# Mutating a nanobody against a fungal hydrophobin

The target is a hydrophobin from the Hyaloscypha hepaticicola/Rhizoscyphus ericae species complex.

Target sequence: MRFSTTSLMPLLPLLTTTTTAFSCNSTFPLTVCCGAYIPYETGSATDLAIFCGPAPLNSTIDMATNITSTEAYCPAAASVTDQRYPGCCQRYESREEMAFNCLPQ

Starting nanobody, numbered sequentially along the chain: EVQLVESGGGLVQPGGSLRLSCTASGMISSRNLMGWYRQAPGNQRELAATILSRGRTDYADSVKGRFTISRDKNTVYLQMNSLKPEDTAVYYCHLVEILSTGDVYGYWGQGTQVTVSS

This is the structural model for those sequences.
Amino acid sequence: MRFSTTSLMPLLPLLTTTTTAFSCNSTFPLTVCCGAYIPYETGSATDLAIFCGPAPLNSTIDMATNITSTEAYCPAAASVTDQRYPGCCQRYESREEMAFNCLPQ
Amino acid sequence: EVQLVESGGGLVQPGGSLRLSCTASGMISSRNLMGWYRQAPGNQRELAATILSRGRTDYADSVKGRFTISRDKNTVYLQMNSLKPEDTAVYYCHLVEILSTGDVYGYWGQGTQVTVSS
């Protein structure tokens, strides 16, 4: 089995760190993880987002400054969910799985 | 590959009604959105109405209350009532599907002309 892995393996360790932390500003304050982002029109500044859920949050402490920061993360691959695309939105309808006026991150 | 077949466009007087339909051929993911964009001459293609595979809908403000989107599996319908000259456009069926891999694919129909003329 020495070879099996590398030739056909999914993306390796560089892989598991592909989940990028993100945060949203006050203009687009809602952190979401969505299946897809759909333009309201060609070239629109914001998108409609679909199949969304709230983004999981993680807090860390900067040991140098002793300051706590909170960032959002979305699932990396589709192993568990198809909500892997991070976004910052103005409005989120949790029951509808839709978010509105979103900036994909 | 998936193909979208639109029908139901045409010429109508202001205040009239039309019903568009669009069928997606083949197998599509259970997580999908179907809907209608429209493009008038000289304008950007804009979203008019959408419906998720689970039935949730969204409408552009300009058509809210006059247009109704509905679906039956892979066929989407747009009932357009109280039509106005500004509704004149080519209407494009749109499908976005999200695979279990998380990959996203988008598909467009060829478009059907809707003309609202006094």

All structures and binding changes described here are computational predictions, not experimental observations.

## 1. R31E + D58Y + D103N

This variant was predicted to impair binding severely, so the starting nanobody remained the parent. In that parent, R31 in CDR1 formed salt bridges with target D82 and E97, D58 in CDR2 lay against target M98, and D103 in CDR3 grazed target Y85. Glutamate between two acids may have turned attraction into repulsion, but the variant could not be placed reliably.

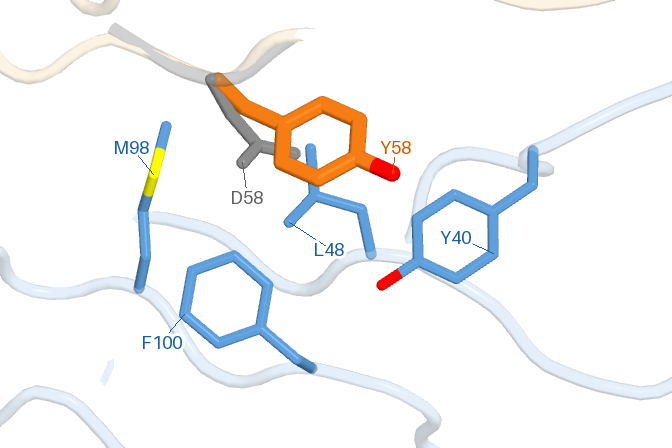
D58Y, overlaid on the parent's pose near target Y40, L48, M98 and F100, with the old side chain gray, the new one orange and target residues blue. Throughout, dashed lines are the polar contacts of just the one model drawn; a bond that most other predictions lack is treated as absent in the text.

## 2. L33F + G102D + D103M

These mutations were computed to be highly unfavorable. The parent's L33 in CDR1 rested on target I50, and the backbone of its G102 in CDR3 hydrogen-bonded to target Y85. A bulky ring at 33 or lost flexibility at 102 could have disturbed the fit, though the pose was too uncertain to tell.

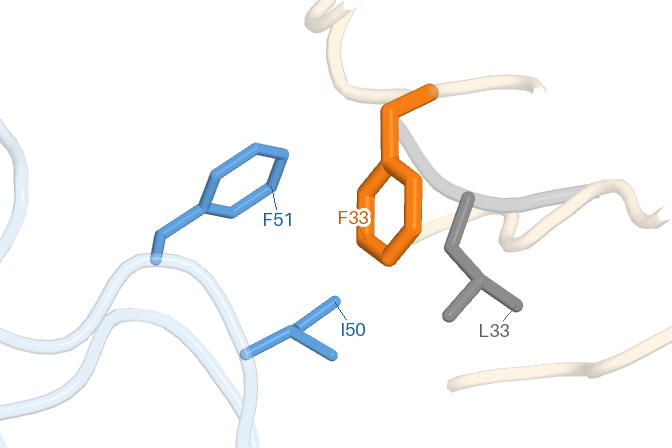
L33F beside target I50 and F51.

## 3. R56G + D58Y + D103N

This combination was predicted to improve binding and became the parent. Where the nanobody's D58 had reached only target M98, tyrosine contacted Y40, M98 and F100, a greasy patch better suited to a ring than to a charge. Glycine at 56 gave up a salt bridge to target E96, but the pose shifted and the backbone of neighboring T57 gained a hydrogen bond to that residue. N103 made no lasting contact.

D58Y and D103N had also appeared in variant 1, so their value seemed to depend on the accompanying mutation.

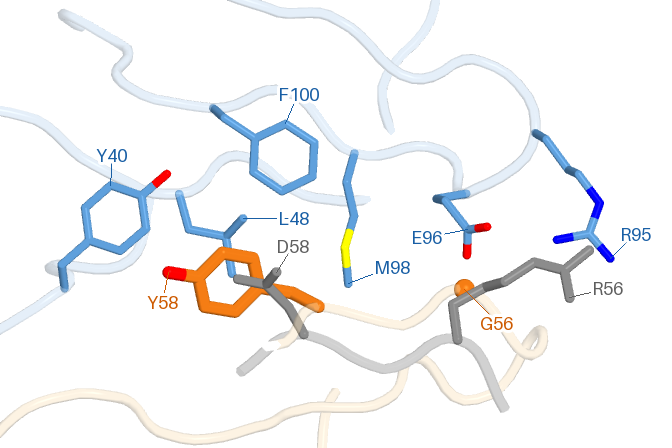
D58Y and R56G with target Y40, L48, R95, E96, M98 and F100.

## 4. R54W + G55Y + S100T

A large loss of binding was predicted, and no dependable pose emerged. The parent's R54 in CDR2 lay against target F51 and paired with E97, while its G55 and S100 only skimmed the target. Tryptophan cannot form that salt bridge, and two adjacent aromatics may have crowded the loop.

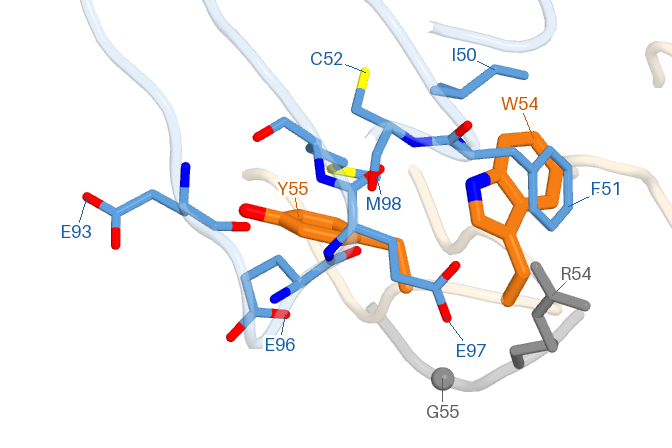
R54W and G55Y, overlaid on the parent's pose, near target F51, E96, E97 and M98.

## 5. G56A + Y58L + I98G

Together these were predicted to weaken binding sharply. The nanobody lost the ring at 58 that spanned target Y40, M98 and F100, along with the CDR3 isoleucine that contacted target G35 and F51. Shrinking two hydrophobic contacts at once was a plausible cause, although the new arrangement remained unresolved.

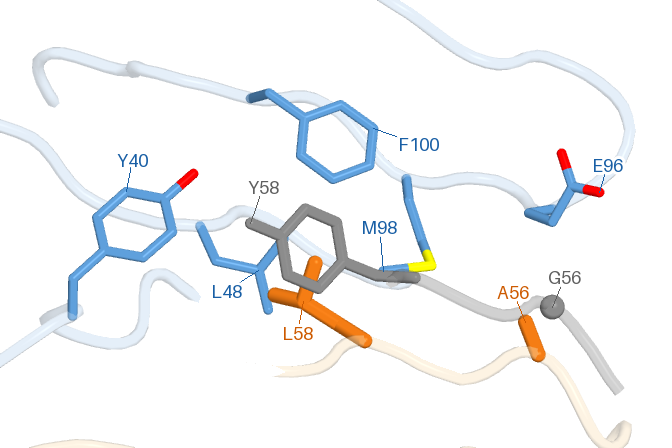
Y58L and G56A with target Y40, L48, E96, M98 and F100.

## 6. L33V + R54I + Y58R

This variant was computed to be strongly unfavorable and had no trustworthy pose. Valine shortened the side chain facing target I50, isoleucine removed the charge paired with target E97, and arginine brought a charge to the nonpolar patch around target M98. Any of these could have contributed.

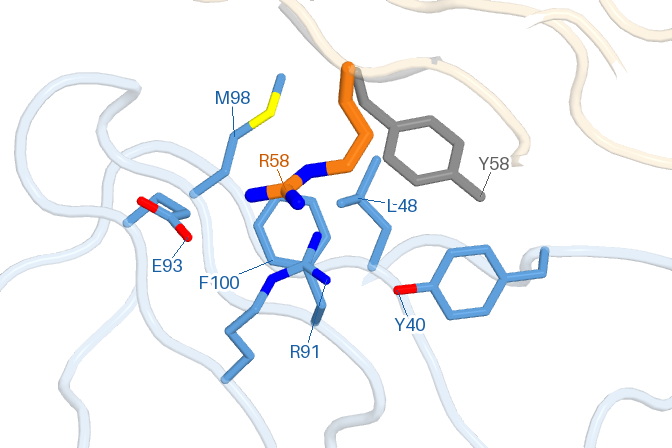
Y58R, overlaid on the parent's pose, among target residues including Y40, M98 and F100.

## 7. S53N + G56L + G102P

The model predicted that these mutations would greatly diminish binding. The nanobody's N53 brushed target F51 as serine had, and P102 grazed target Y85 where glycine had grazed V80. L56 made fuller contact with target E96, but the pose moved and the T57 backbone hydrogen bond disappeared. A side chain at 56 may have hindered that close approach, and proline may have constrained CDR3.

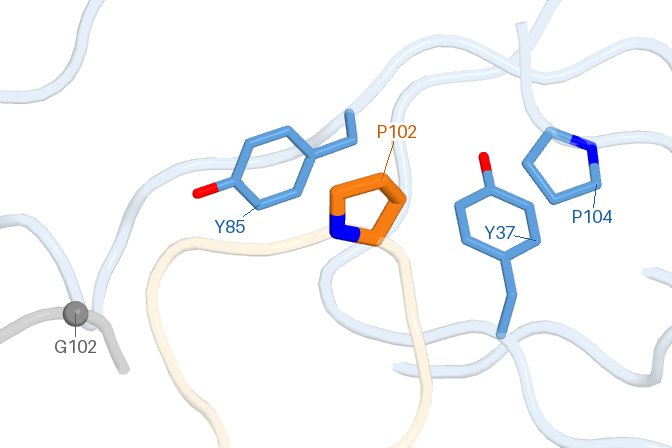
G102P near target Y37, Y85 and P104, with the parent overlaid on the new pose.

## 8. L52F + S53L + Y58F

Binding was predicted to be badly impaired. The parent's L52 in CDR2 nestled among target I50, F51, E97 and M98, where phenylalanine may have been too large. Without a reliable pose, that effect could not be separated from enlarging the nanobody's S53 or removing the hydroxyl of its Y58.

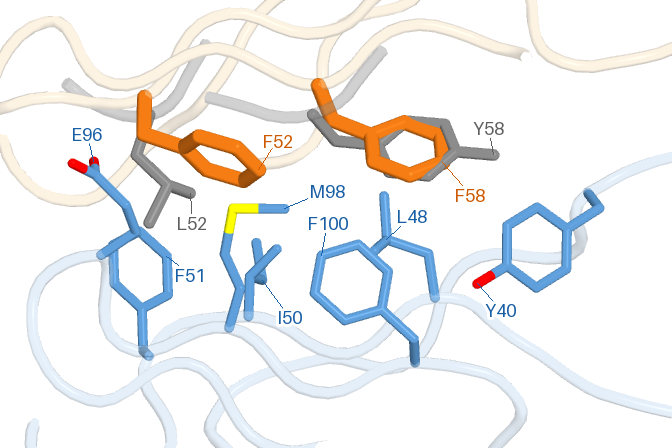
L52F and Y58F with target residues including Y40, I50, F51, M98 and F100.

## 9. R54S + G56R + N103R

These changes were predicted to weaken binding substantially. Serine at 54 lost both the contact with target F51 and the salt bridge to E97. The restored R56 touched target R95 and E96 and hydrogen-bonded to the R95 backbone, but the nanobody's T57 again lost its bond. R103 only grazed target L11. The new contacts apparently did not repay the losses.

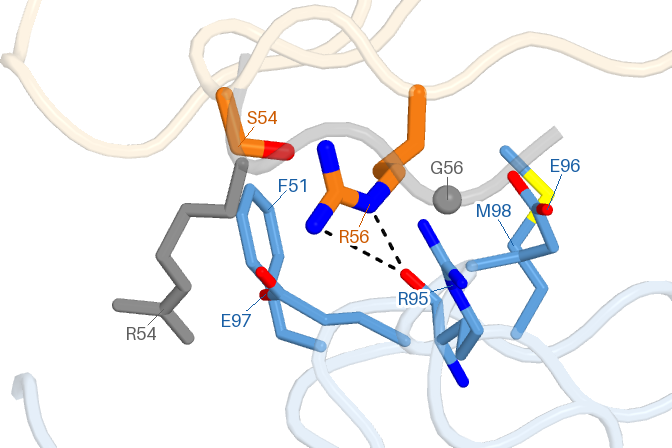
G56R and R54S with target F51, R95, E96, E97 and M98.

## 10. L52D + R54D + Y58K

The computed effect was very unfavorable, with no credible pose. Two hydrophobic CDR2 residues that had contacted target M98 became charged, and the arginine paired with target E97 became an acid. The cost of burying charges, together with repulsion, was a likely explanation.

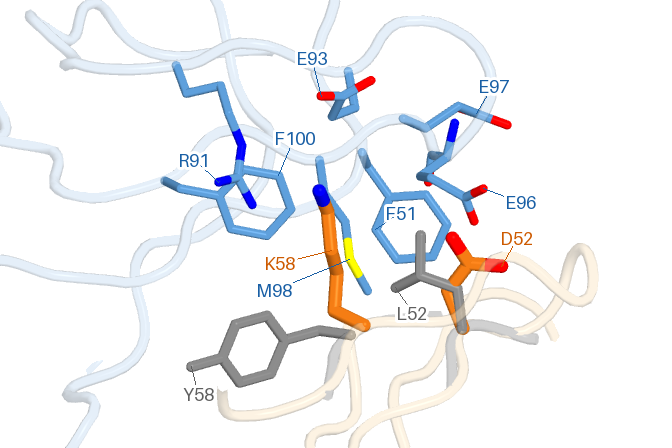
Y58K and L52D, overlaid on the parent's pose, near target F51, E97, M98 and F100.

## 11. L33M + Y58M + V104S

This set was predicted to diminish binding. The nanobody's M33 reached target I38 as well as I50, and M58 kept the tyrosine's contacts with target Y40, M98 and F100. In CDR3, V104 had made a backbone hydrogen bond to target S7, whereas serine merely brushed A36. That loss may have mattered, or flexible methionines may have fitted less firmly.

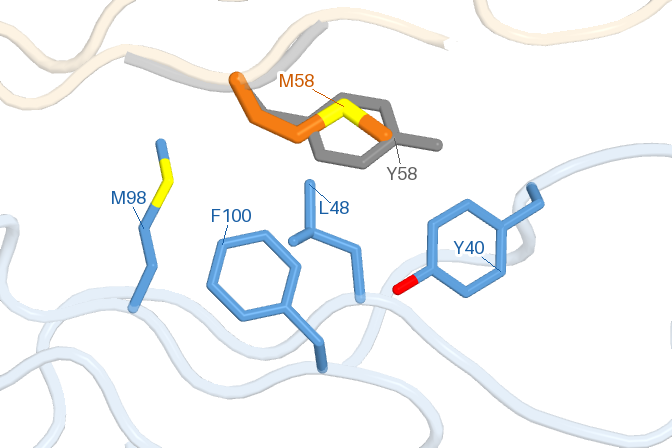
Y58M against target Y40, L48, M98 and F100.

## 12. R31Y + T57V + N103K

Predicted binding was essentially unchanged, and the parent was kept. Tyrosine at 31 retained the contact with target F51, traded the D82 salt bridge for a hydrogen bond, and lost a bond to the T81 backbone. The nanobody's V57 still bonded to target E96, as expected of a backbone interaction, and K103 stayed unengaged. A positive charge at 31 therefore seemed dispensable.

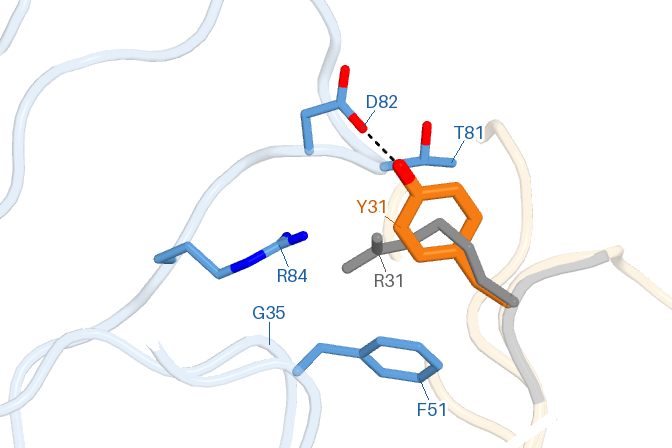
R31Y with target G35, F51, T81, D82 and R84.

## 13. L33I + G56N + L99R

This variant was predicted to impair binding. The nanobody's I33 added a contact with target I38, and R99 kept leucine's backbone bond to target T81. N56 hydrogen-bonded to both the side chain and backbone of target E96, yet the bond from T57 was lost. As in variants 7 and 9, a side chain at 56 appeared to displace that interaction.

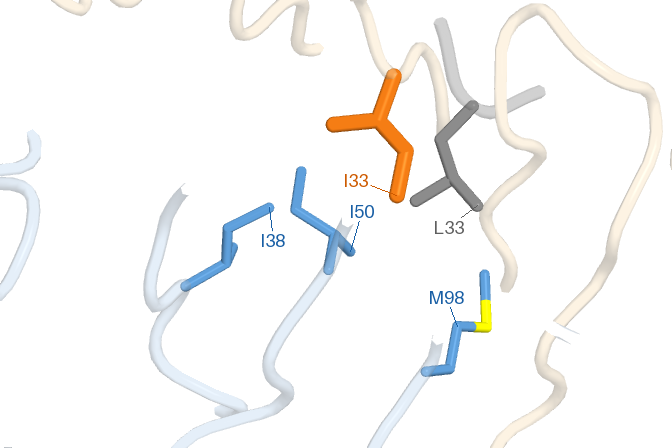
L33I beside target I38, I50 and M98.

## 14. R54N + G56R + V104P

The mutations were predicted to weaken binding drastically, and the pose was indeterminate. Asparagine removed the charge facing target E97, arginine added bulk beside target E96, and proline eliminated the backbone NH at 104, a position that had hydrogen-bonded to target S7. Each was a possible liability.

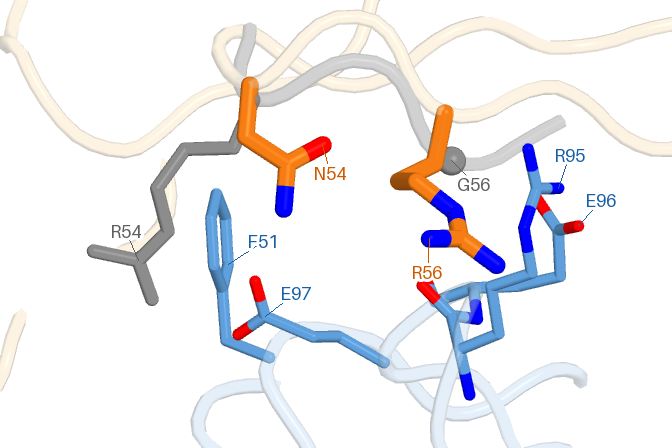
G56R and R54N, overlaid on the parent's pose, near target F51, R95, E96 and E97.

## 15. G56K + Y58V + G102V

This combination was computed to be markedly unfavorable. Valine at 58 was probably too short to span target Y40, M98 and F100, and two glycines that had lightly touched the target acquired side chains. No convincing pose was available to distinguish these effects.

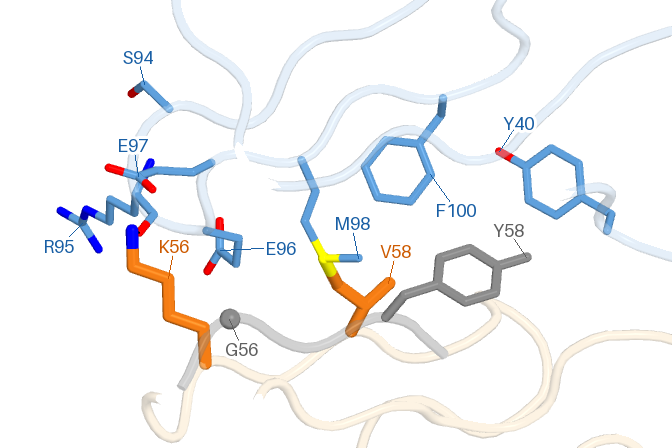
Y58V and G56K with target residues including Y40, E96, M98 and F100.

## 16. R31E + G102A + V104L

These mutations were predicted to boost binding, and the variant became the parent. Glutamate at 31 kept the contact with target F51 and gave up arginine's bonds to T81 and D82. It formed a salt bridge with target R84 instead, despite lying near the acidic D82. The nanobody's A102 and L104 made no persistent contacts. As the pose shifted, its L33 gained contact with target I38 while its V96 lost it.

The new salt bridge may have helped, but it was not tested alone. R31E had also been part of the unfavorable variant 1, where the nanobody still carried R56 and R31 bridged to target E97 too.

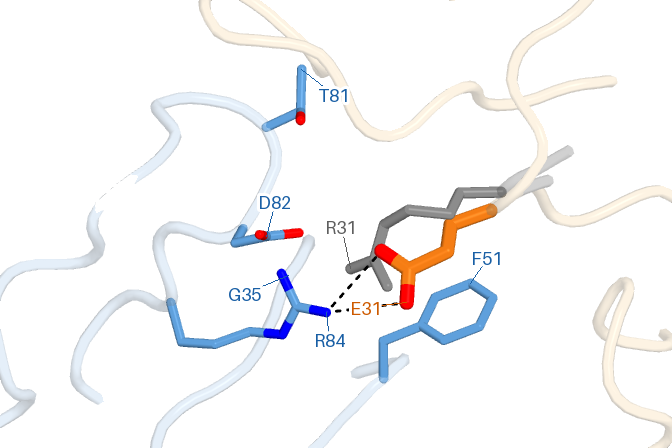
R31E with target G35, F51, T81, D82 and R84.

## 17. E31Q + L33Q + G55A

Binding was predicted to diminish steeply. Glutamine at 31 reduced the salt bridge with target R84 to a hydrogen bond. At 33, glutamine still touched target I50 but lost I38, while A55 grazed target E96 as glycine had. A weaker charge pairing and a polar group on a hydrophobic surface probably both counted against it.

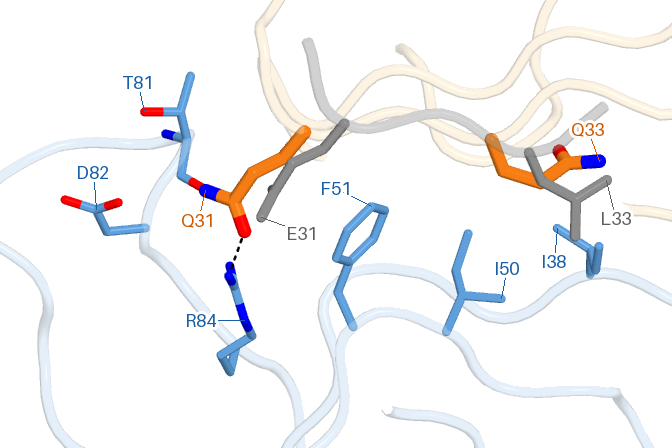
E31Q and L33Q with target I38, I50, F51, T81, D82 and R84.

## The final design and what the target favored

Variant 16 was the best overall, carrying R31E + R56G + D58Y + G102A + D103N + V104L. It had a confidently modelled interface and was predicted to bind far better than the starting nanobody.

Final sequence: EVQLVESGGGLVQPGGSLRLSCTASGMISSENLMGWYRQAPGNQRELAATILSRGGTYYADSVKGRFTISRDKNTVYLQMNSLKPEDTAVYYCHLVEILSTANLYGYWGQGTQVTVSS

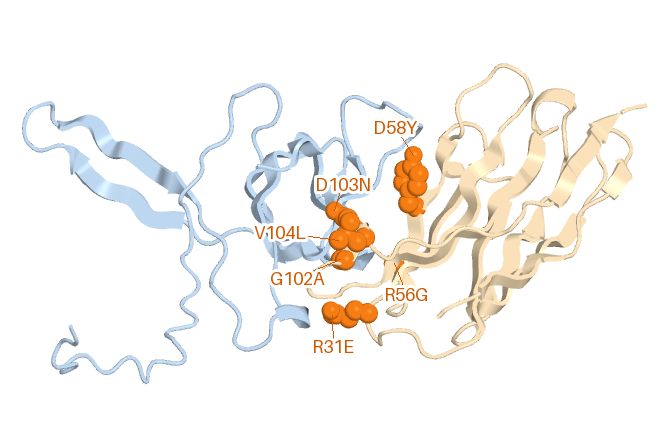
The final complex, with the target pale blue, the nanobody pale orange and the mutated side chains as orange spheres.

Because mutations always came in groups, preferences at single positions remained inferences. The predictions favored a hydrophobic center: nanobody L33 against target I38 and I50, L52 against I50, F51 and M98, I98 against G35 and F51, and tyrosine at 58 across Y40, L48, M98 and F100. The unmutated framework residues Y37, Q44, R45 and L47 held the target's P39–T42 loop, largely through hydrogen bonds to its backbone.

Around that center, the predictions favored arginine at 54 to pair with target E97, and glycine at 56, which seemed to let the backbone at 57 bond to target E96. Position 31 accepted several side chains that could lie against target F51, with glutamate reaching R84 in the best design. Positions 102 to 104 made no lasting contact in that design.

The changes to avoid, on these predictions, were charged or polar groups in the hydrophobic center, resizing L33 or L52, replacing Y58 or R54, and adding a side chain at 56, even one that made new contacts of its own.